Substitutions in a nanobody against peptidyl-prolyl cis-trans isomerase C

The target is peptidyl-prolyl cis-trans isomerase C: MARATARHILVASEDKCNELKSAIEGGADFAQLAKDNSTCPSGRSGGDLGSFGPGQMVKEFDTVVFSAPVGVVQGPVKTQFGYHLLEVTSRQD

The starting binder is a nanobody, numbered sequentially along its chain: QWQLVESGGGLVQAGGSLRLSCTASGFTLSSRVTAWYRQTAGNEREWVAFIDSDGQTKYAKSVKGRFTISRDNAKNTVYLQMNSLKPEDTAVYYCATALDNDIAGAEPHWGQGTPVTVSS

Predicted complex (target, then binder):
């Protein structure tokens, strides 16, 4: 069964999401930005979502998590809760 | 079979208070994150606050110090106490919940919303 670990940051606007993505691509620490900005409880843990298989997170995540390169920040990913940055931290097929 | 129902909205003058309730039936809130969002016409929903299964809370900067989120597990209800209300707080308020300790979890549920109007 496919399994992945990932981390994410949820923010209310696409502009803020893009701002944080640019900061991360420029060397800012993802986990610290999650602690400072994320509107999800996982933010206090650097955005860590733990381990999961397909279908265990919102469906917008499945395509990204099980196809994107490990260690590369993806987003904005739009969900009914706002805009996410998402990074796969490991994947086992 | 499941329901998530907001109540407690209404008309209030600036500086006043309201307490919103979000009650679940058909599932329990104690193992979920529950959040309040609000929405004005023509805009996306704006996050207000959350409470997770461990009781951790966090607030949007615009409401911190004025709003308090809490949960009563015996009543399967999450509350939003809104004090020092401003006209800018006028919106339809929605509660939302998801499995596990993160809103990104599967099986999100939304209530139908409760309108709040704050007059100047």
């Amino acid at each position: 069964m496919a399994r992945a670990t990932a981390r994410h940051i949820l923010v209310a606007s696409e502009d803020k999401c893009n701002e944080l993505k640019s900061a991360i691509e420029g060397g800012a620490d993802f986990a610290q930005l999650a602690k400072d900005n994320s509107t999800c409880p996982s933010g206090r843990s650097g955005g860590d979502l733990g381990s999961f298989g397909p279908g265990q997170m919102v469906k917008e995540f499945d395509t990204v998590v099980f196809s994107a390169p490990v260690g590369v920040v993806q987003g904005p990913v739009k969900t009914q809760f706002g805009y996410h940055l998402l990074e796969v931290t490991s994947r086992q097929d | 079979q499941w329901q998530l129902v907001e109540s407690g909205g209404g008309l209030v003058q600036a500086g006043g208070s309201l307490r919103l309730s979000c009650t679940a039936s058909g599932f329990t809130l104690s193992s979920r994150v529950t959040a309040w969002y609000r929405q004005t016409a023509g805009n996306e929903r704006e996050w207000v606050a959350f409470i997770d299964s461990d009781g951790q809370t966090k607030y949007a900067k615009s409401v911190k110090g004025r709003f308090t989120i809490s949960r009563d597990n015996a009543k399967n209800t999450v509350y939003l106490q809104m004090n020092s209300l401003k006209p800018e707080d006028t919106a339809v308020y929605y509660c939302a919940t998801a499995l596990d300790n993160d809103i990104a979890g599967a099986e999100p549920h939304w209530g139908q919303g409760t309108p709040v109007t704050v007059s100047s």

Every structure and binding effect described here is a computational prediction, not a measurement.

1. If D52R is introduced into the starting binder, binding is predicted to weaken greatly. Asp52, in CDR2, rests against the target's Pro41, whereas the arginine variant cannot be placed reliably on the target. The target's Arg44 is nearby, so a longer, positively charged side chain may bring both crowding and repulsion. The starting design stays.

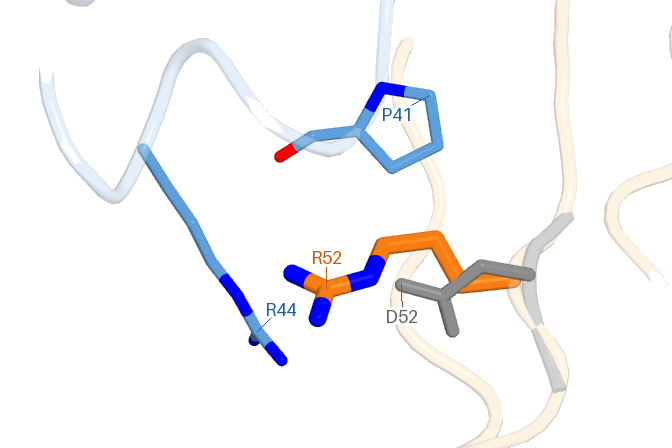
D52R overlaid on the earlier design's pose, with the old side chain gray, the new one orange, and target Pro41 and Arg44 blue. The close-ups each come from a single predicted structure, whose polar contacts are dashed; only those that persist from model to model count as bonds in the text.

2. Once R32Y and N101T are made together, the binder is expected to hold the target far more loosely. Arg32 in CDR1 has no lasting target contact, and Asn101 in CDR3 only grazes the target's Pro41. These sparse contacts do not explain the loss, and the variant gives no dependable structure of the complex. Neither substitution is kept.

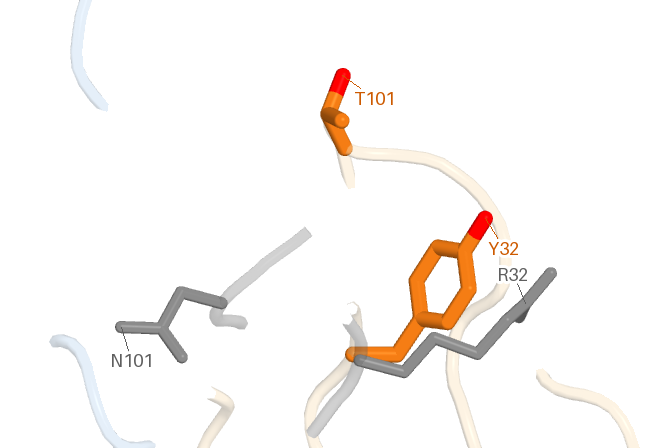
R32Y and N101T overlaid on the earlier design's pose, with no target residue near enough to draw.

3. Following Q56N and P108A, the modelled complex is more stable. In CDR2, the binder's shorter Asn56 still lies against the target's Arg44 but gives up the hydrogen bond to it. In CDR3, Ala108 keeps proline's contact with the target's Phe81 and loses the one with Gln80. Elsewhere, framework Glu44 gains a salt bridge to the target's Lys78, which may outweigh the local losses. Neither substitution can be credited alone, and both enter the best design so far.

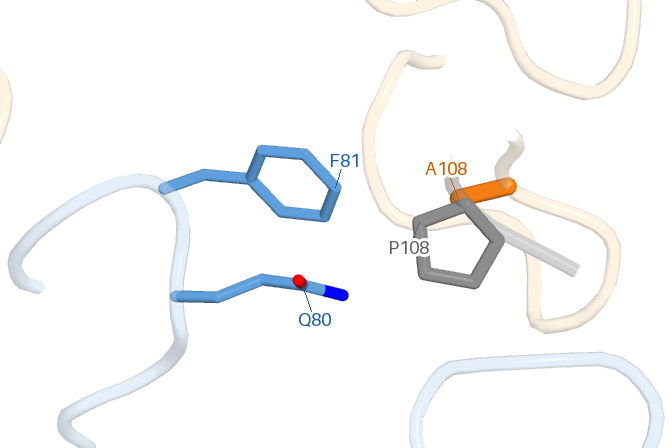
P108A beside target Gln80 and Phe81.

4. If V33L and N101S are introduced into that design, predicted binding weakens. In CDR1, Leu33 sits against the target's Pro41 as valine does, while Ser101 loses asparagine's faint contacts with the target's Pro41, Ser42 and Leu49. Either extra bulk at 33 or shorter reach at 101 could be responsible. Both are set aside.

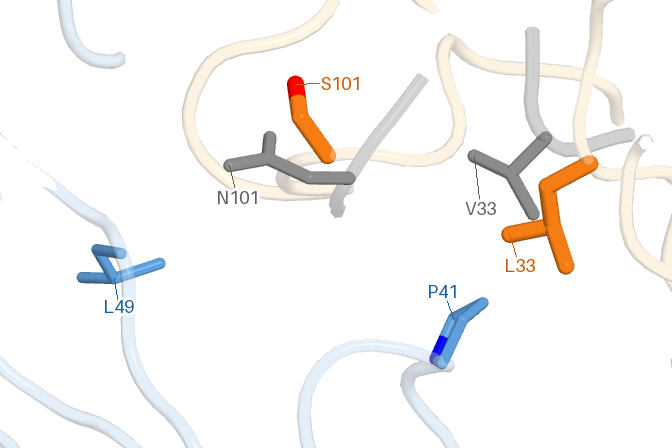
V33L and N101S with target Pro41 and Leu49.

5. Once V33I is made on its own, the binder is predicted to bind more loosely. Isoleucine keeps valine's branched shape and its contact with the target's Pro41, but the extra carbon finds no new partner. The space beside the proline ring may already be filled by valine, which is retained.

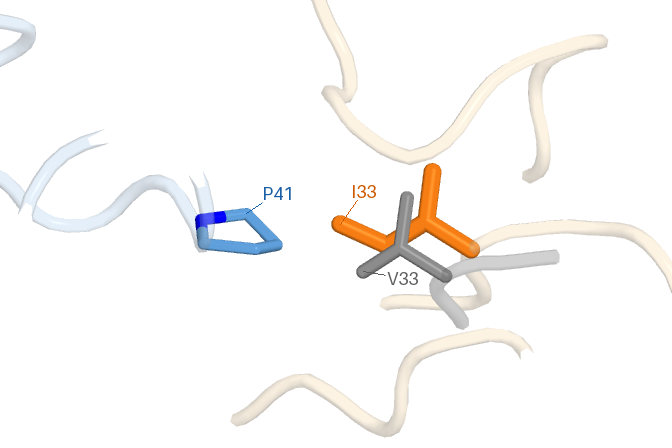
V33I next to target Pro41.

6. Following N101S and D102T, the computed complex is about as stable as the best design so far. Ser101 only brushes the target's Cys40 and Ser42. Asp102 of CDR3 hydrogen-bonds to the target in the starting design but has no consistent contact in the current one, whereas Thr102 reaches the target's Leu49 and Met57. This added nonpolar contact brings no net gain for the pair, which is not carried forward.

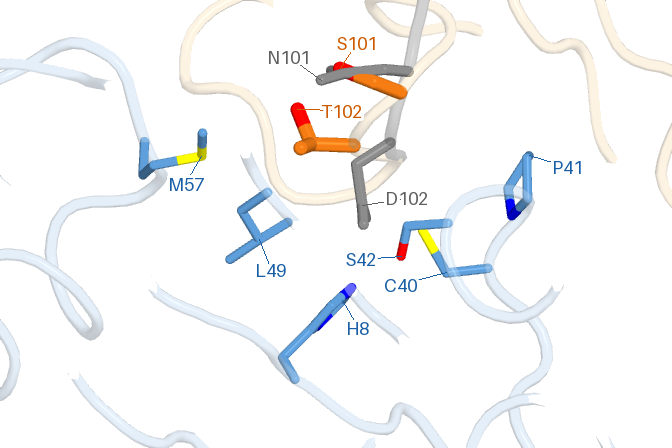
N101S and D102T among target His8, Cys40, Pro41, Ser42, Leu49 and Met57.

7. If D102Q and A108I are introduced, binding is expected to weaken. Gln102 merely skims the target's Leu49 and Met57, a small change from the unengaged aspartate. Ile108 meets the target's Phe81, as alanine already does. Both substitutions seem to add bulk for little new contact, though their effects cannot be separated. The best design so far is unchanged.

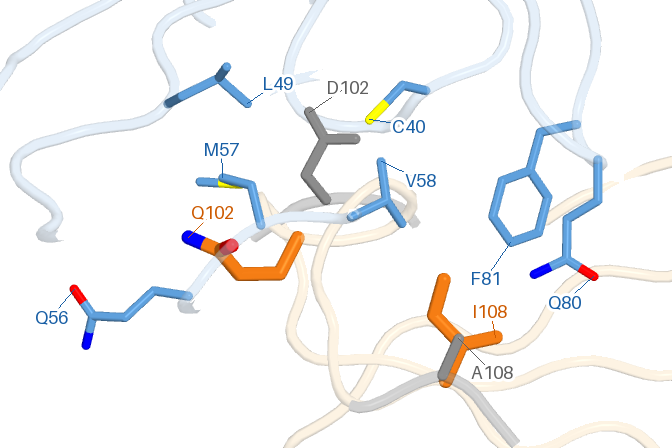
D102Q and A108I with nearby target residues, including Leu49, Met57, Gln80 and Phe81.

8. Once I103L is made, the binder is predicted to bind more tightly. Ile103 in CDR3 contacts the target's Cys40 and Phe81, and leucine keeps both while adding Leu10. The binder's Ala96 also meets the target's Phe81, and its Asp102 gains a hydrogen bond to the backbone of the target's Ser42. Leucine is the same size as isoleucine but branches farther from the backbone, so the benefit probably comes from a shape better matched to this hydrophobic patch. Leu103 is kept.

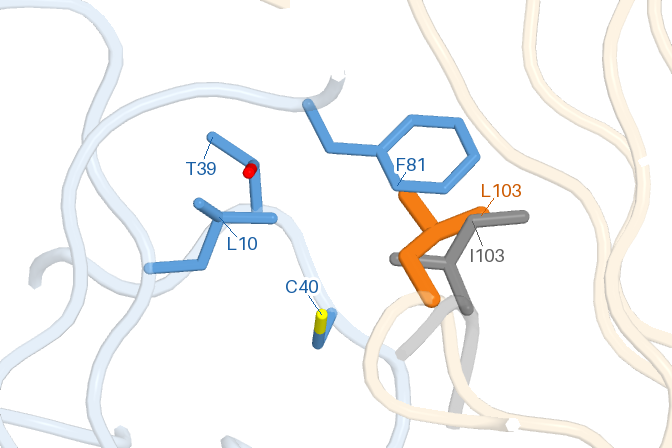
I103L with target Leu10, Thr39, Cys40 and Phe81.

9. Following D102L, the modelled complex is more stable. At this stage Asp102 hydrogen-bonds to the target's His8 and Ser42 and touches Cys40. Leucine gives up those bonds and lies against the target's Cys40 and Phe81, while the binder's Ala96 loses its contact with that ring. Stripping water from a carboxylate is costly, and the hydrogen bonds may not repay that cost, leaving a sizeable nonpolar side chain better off. Leu102 joins the best design so far.

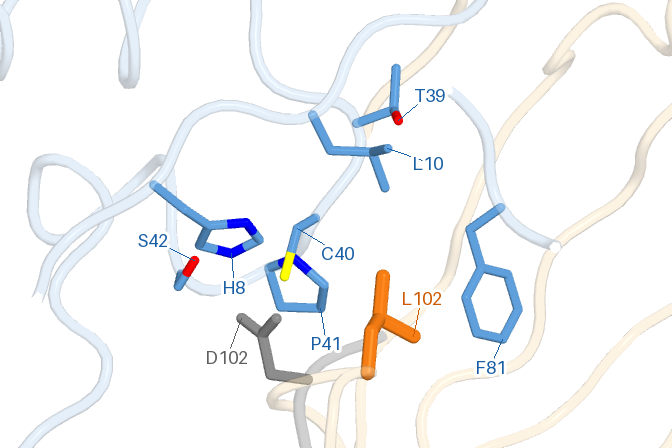
D102L with nearby target residues, including His8, Cys40, Ser42 and Phe81.

10. If G105L is introduced, predicted binding weakens. Gly105 in CDR3 lightly touches the target's Val58, and leucine makes no lasting contact at all. A hydrophobic side chain without a partner presumably offers little, but the contacts do not establish why it does harm. Gly105 stays.

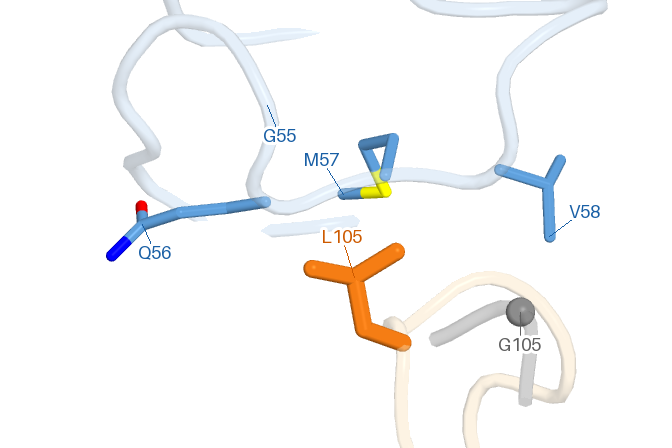
G105L near target Gly55, Gln56, Met57 and Val58.

11. Once L102Y and G105K are made together, the binder is expected to hold the target more tightly. Tyr102 trades leucine's contacts with the target's Cys40 and Phe81 for Ser42 and Leu49. Where glycine only grazes the target's Val58, Lys105 lies against Met57, plausibly using the nonpolar stem of its side chain. The binder's Leu103 and Ala106 also gain contacts with the target's Pro41 and Met57, respectively, suggesting that the whole loop seats better. The two substitutions are carried forward as a pair.

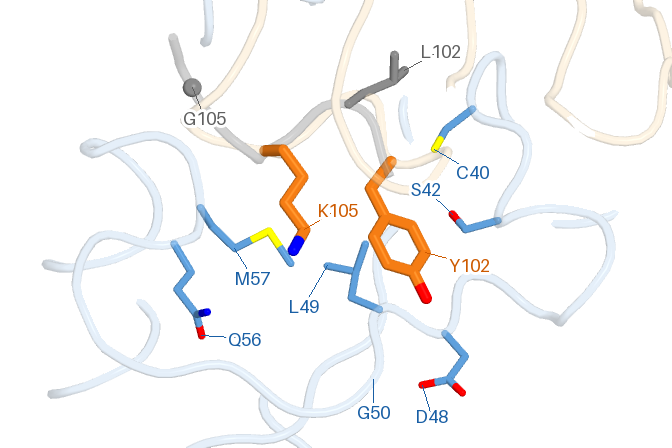
L102Y and G105K with nearby target residues, including Cys40, Ser42, Leu49 and Met57.

12. Following N101Q and A108I, the computed complex is much less stable. Asn101 now rests on the target's Pro41, and the longer glutamine goes to Leu49 instead. Ile108 retains alanine's contact with the target's Phe81. Beyond these sites, the binder's Leu103 loses the target's Leu10 and Phe81, and its Ala106 loses the target's Met57. One or both larger side chains may push CDR3 out of position, and neither is kept.

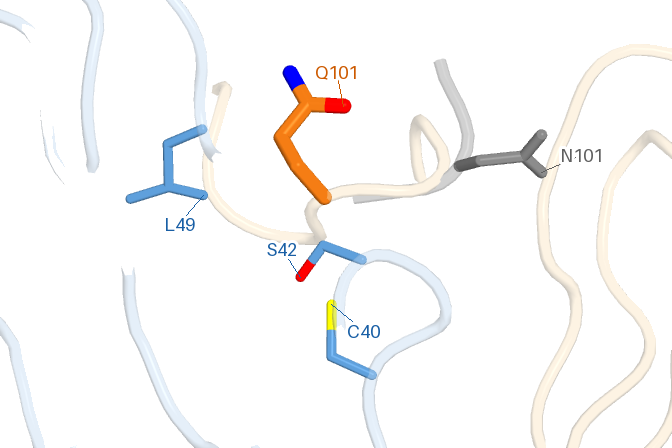
N101Q with target Cys40, Ser42 and Leu49, the earlier binder overlaid on the new pose.

13. If K105S is introduced, predicted binding stays about the same. Serine replaces lysine's packing against the target's Met57 with glancing contacts to Gln56, Met57, Val58 and Phe81. Meanwhile, the binder's Tyr102 picks up the target's Met57 and a hydrogen bond to the backbone of Leu49, which may compensate. A positive charge at 105 therefore seems unnecessary, but with no gain from the change, Lys105 remains.

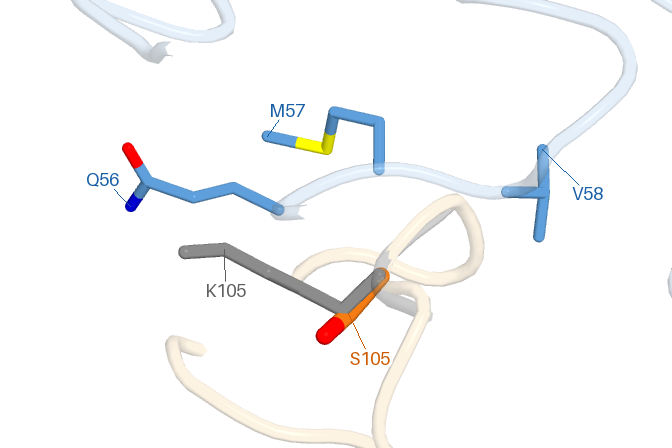
K105S beside target Gln56, Met57 and Val58.

14. Once A104L is made, the binder is predicted to bind far more loosely. Ala104 in CDR3 touches the target's Phe61 and forms a backbone-to-backbone hydrogen bond with Val58. Leucine keeps both and adds the target's His8, Leu49, Met57 and His84. However, the binder's Leu103 loses the target's Leu10, Lys105 leaves the target's Met57, and Ala106 loses its backbone hydrogen bond to the target's Gln56. The larger side chain appears to win its contacts by displacing its neighbours, so Ala104 is retained.

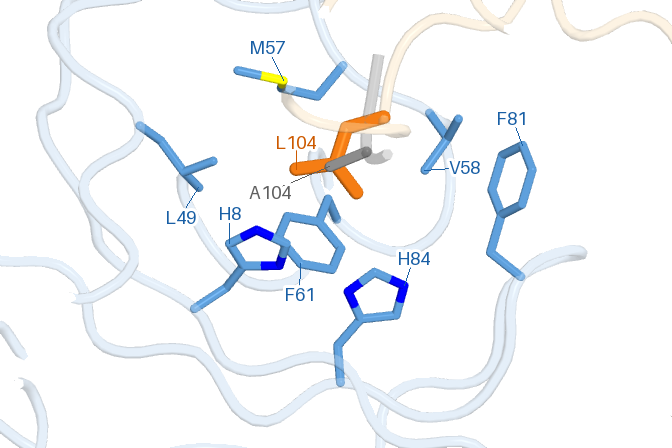
A104L among target His8, Leu49, Met57, Val58, Phe61, Phe81 and His84.

15. Following V33I, now made in the design with the altered CDR3 of trial 11, the modelled complex is much less stable. Ile33 still contacts the target's Pro41, but the binder's Leu103 no longer does. Both loops meet the same proline in the best design so far, so extra bulk from CDR1 may disturb the fit of CDR3. That could explain a larger penalty than in trial 5. Val33 stays.

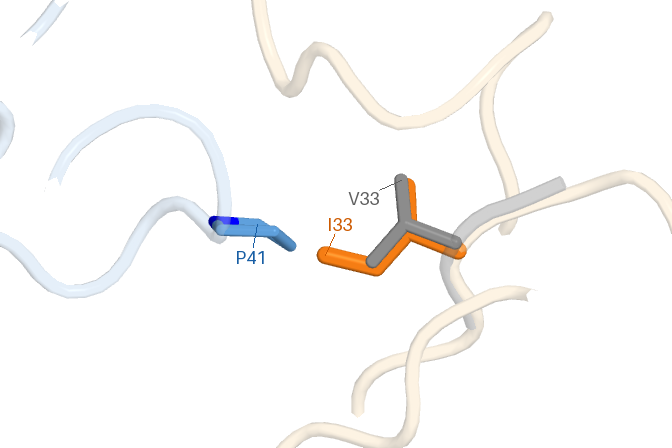
V33I beside target Pro41.

16. If L103F is introduced, binding is expected to weaken sharply. Leu103 nestles among the target's Leu10, Cys40, Pro41 and Phe81, whereas phenylalanine manages only a faint touch on His84. The salt bridge from the binder's Glu44 to the target's Lys78 also disappears, as does the contact of Ala106 with the target's Met57. The rigid ring is probably too large for the space that leucine fills, and it is not kept.

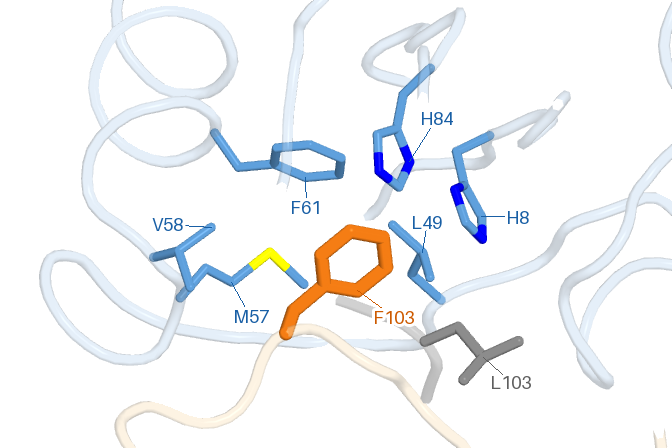
L103F with target His8, Leu49, Met57, Val58, Phe61 and His84, the earlier binder overlaid on the new pose.

17. Once Y102T and L103S are made together, the binder is predicted to hold the target much more loosely. Thr102 keeps the target's Leu49, loses Ser42 and uses its backbone to hydrogen-bond with His8. Of leucine's partners on the target, Ser103 retains only Phe81, and the binder's Ala106 loses the target's Met57. A small polar residue in the hydrophobic patch is a likely cause, although the threonine may contribute. Both are dropped.

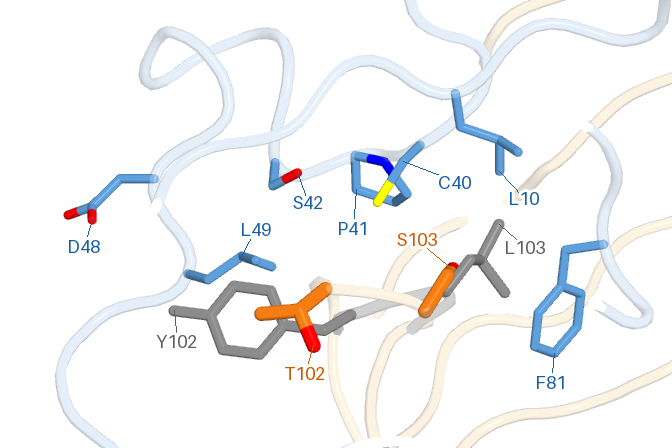
Y102T and L103S with nearby target residues, including Leu10, Cys40, Pro41, Ser42, Leu49 and Phe81.

18. Following N101T and A108G, the computed complex is far less stable. Asn101 and Ala108 contact the target's Pro41 and Phe81, respectively, but the variant has no trustworthy bound structure to compare. Glycine removes a contacting methyl group and may loosen the loop, while threonine adds a branch next to the backbone. N101T also features in the large loss of trial 2, but is never tested alone. Neither substitution is kept.

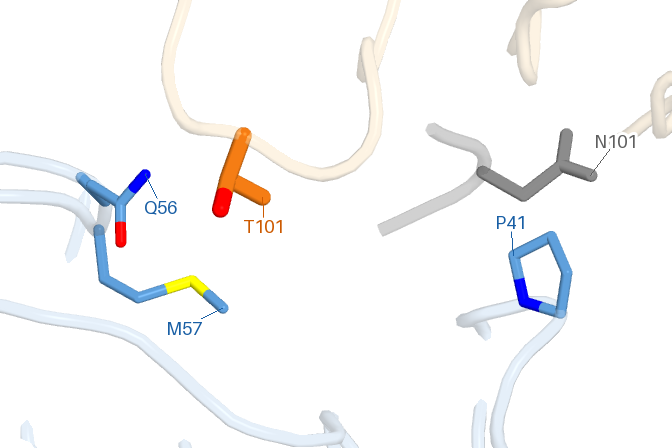
N101T overlaid on the earlier design's pose, with target Pro41, Gln56 and Met57.

The best design overall is that of trial 11, which differs from the start by Q56N, D102Y, I103L, G105K and P108A. Its interface is modelled with confidence, and it is predicted to bind far better than the starting design.

Its sequence is: QWQLVESGGGLVQAGGSLRLSCTASGFTLSSRVTAWYRQTAGNEREWVAFIDSDGNTKYAKSVKGRFTISRDNAKNTVYLQMNSLKPEDTAVYYCATALDNYLAKAEAHWGQGTPVTVSS

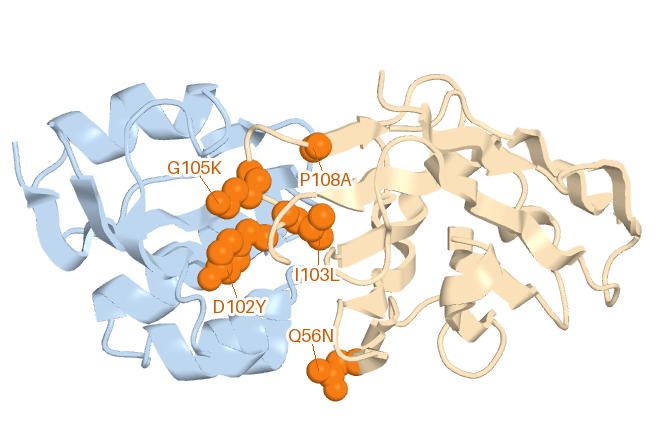
The whole final complex, with the target pale blue, the binder pale orange and the side chains that differ from the start as orange spheres.

Against this target, the predictions favor a CDR3 with closely fitted, mostly nonpolar side chains. Leucine at 103 suits the patch formed by the target's Leu10, Cys40, Pro41 and Phe81 better than isoleucine and far better than phenylalanine. Alanines at 104 and 106 allow backbone hydrogen bonds to the target's Val58 and Gln56. At 102, leucine is preferred to aspartate, and tyrosine does better again when paired with Lys105. In that setting, serine serves about as well at 105. Asn101 and Ala108 are the favored neighbours and Asn56 accompanies them in CDR2, although these positions are only ever changed in pairs of substitutions.

Around that loop, the favored design covers the target's Thr39 to Pro41 with Val33, Trp47 and Phe50, and its Gln80 and Phe81 with Tyr37 and Trp110. The binder's acidic Asp52 and Glu44 pair with the target's Arg44 and Lys78, and its Lys58 hydrogen-bonds to the backbone of the target's Ser38. Of these binder positions, only 33 and 52 are tested.

The predictions argue against arginine at 52, leucine at 105, and added bulk at 33, 103 or 104. They favor side chains that fill the available space while leaving the contacts of neighbouring residues intact.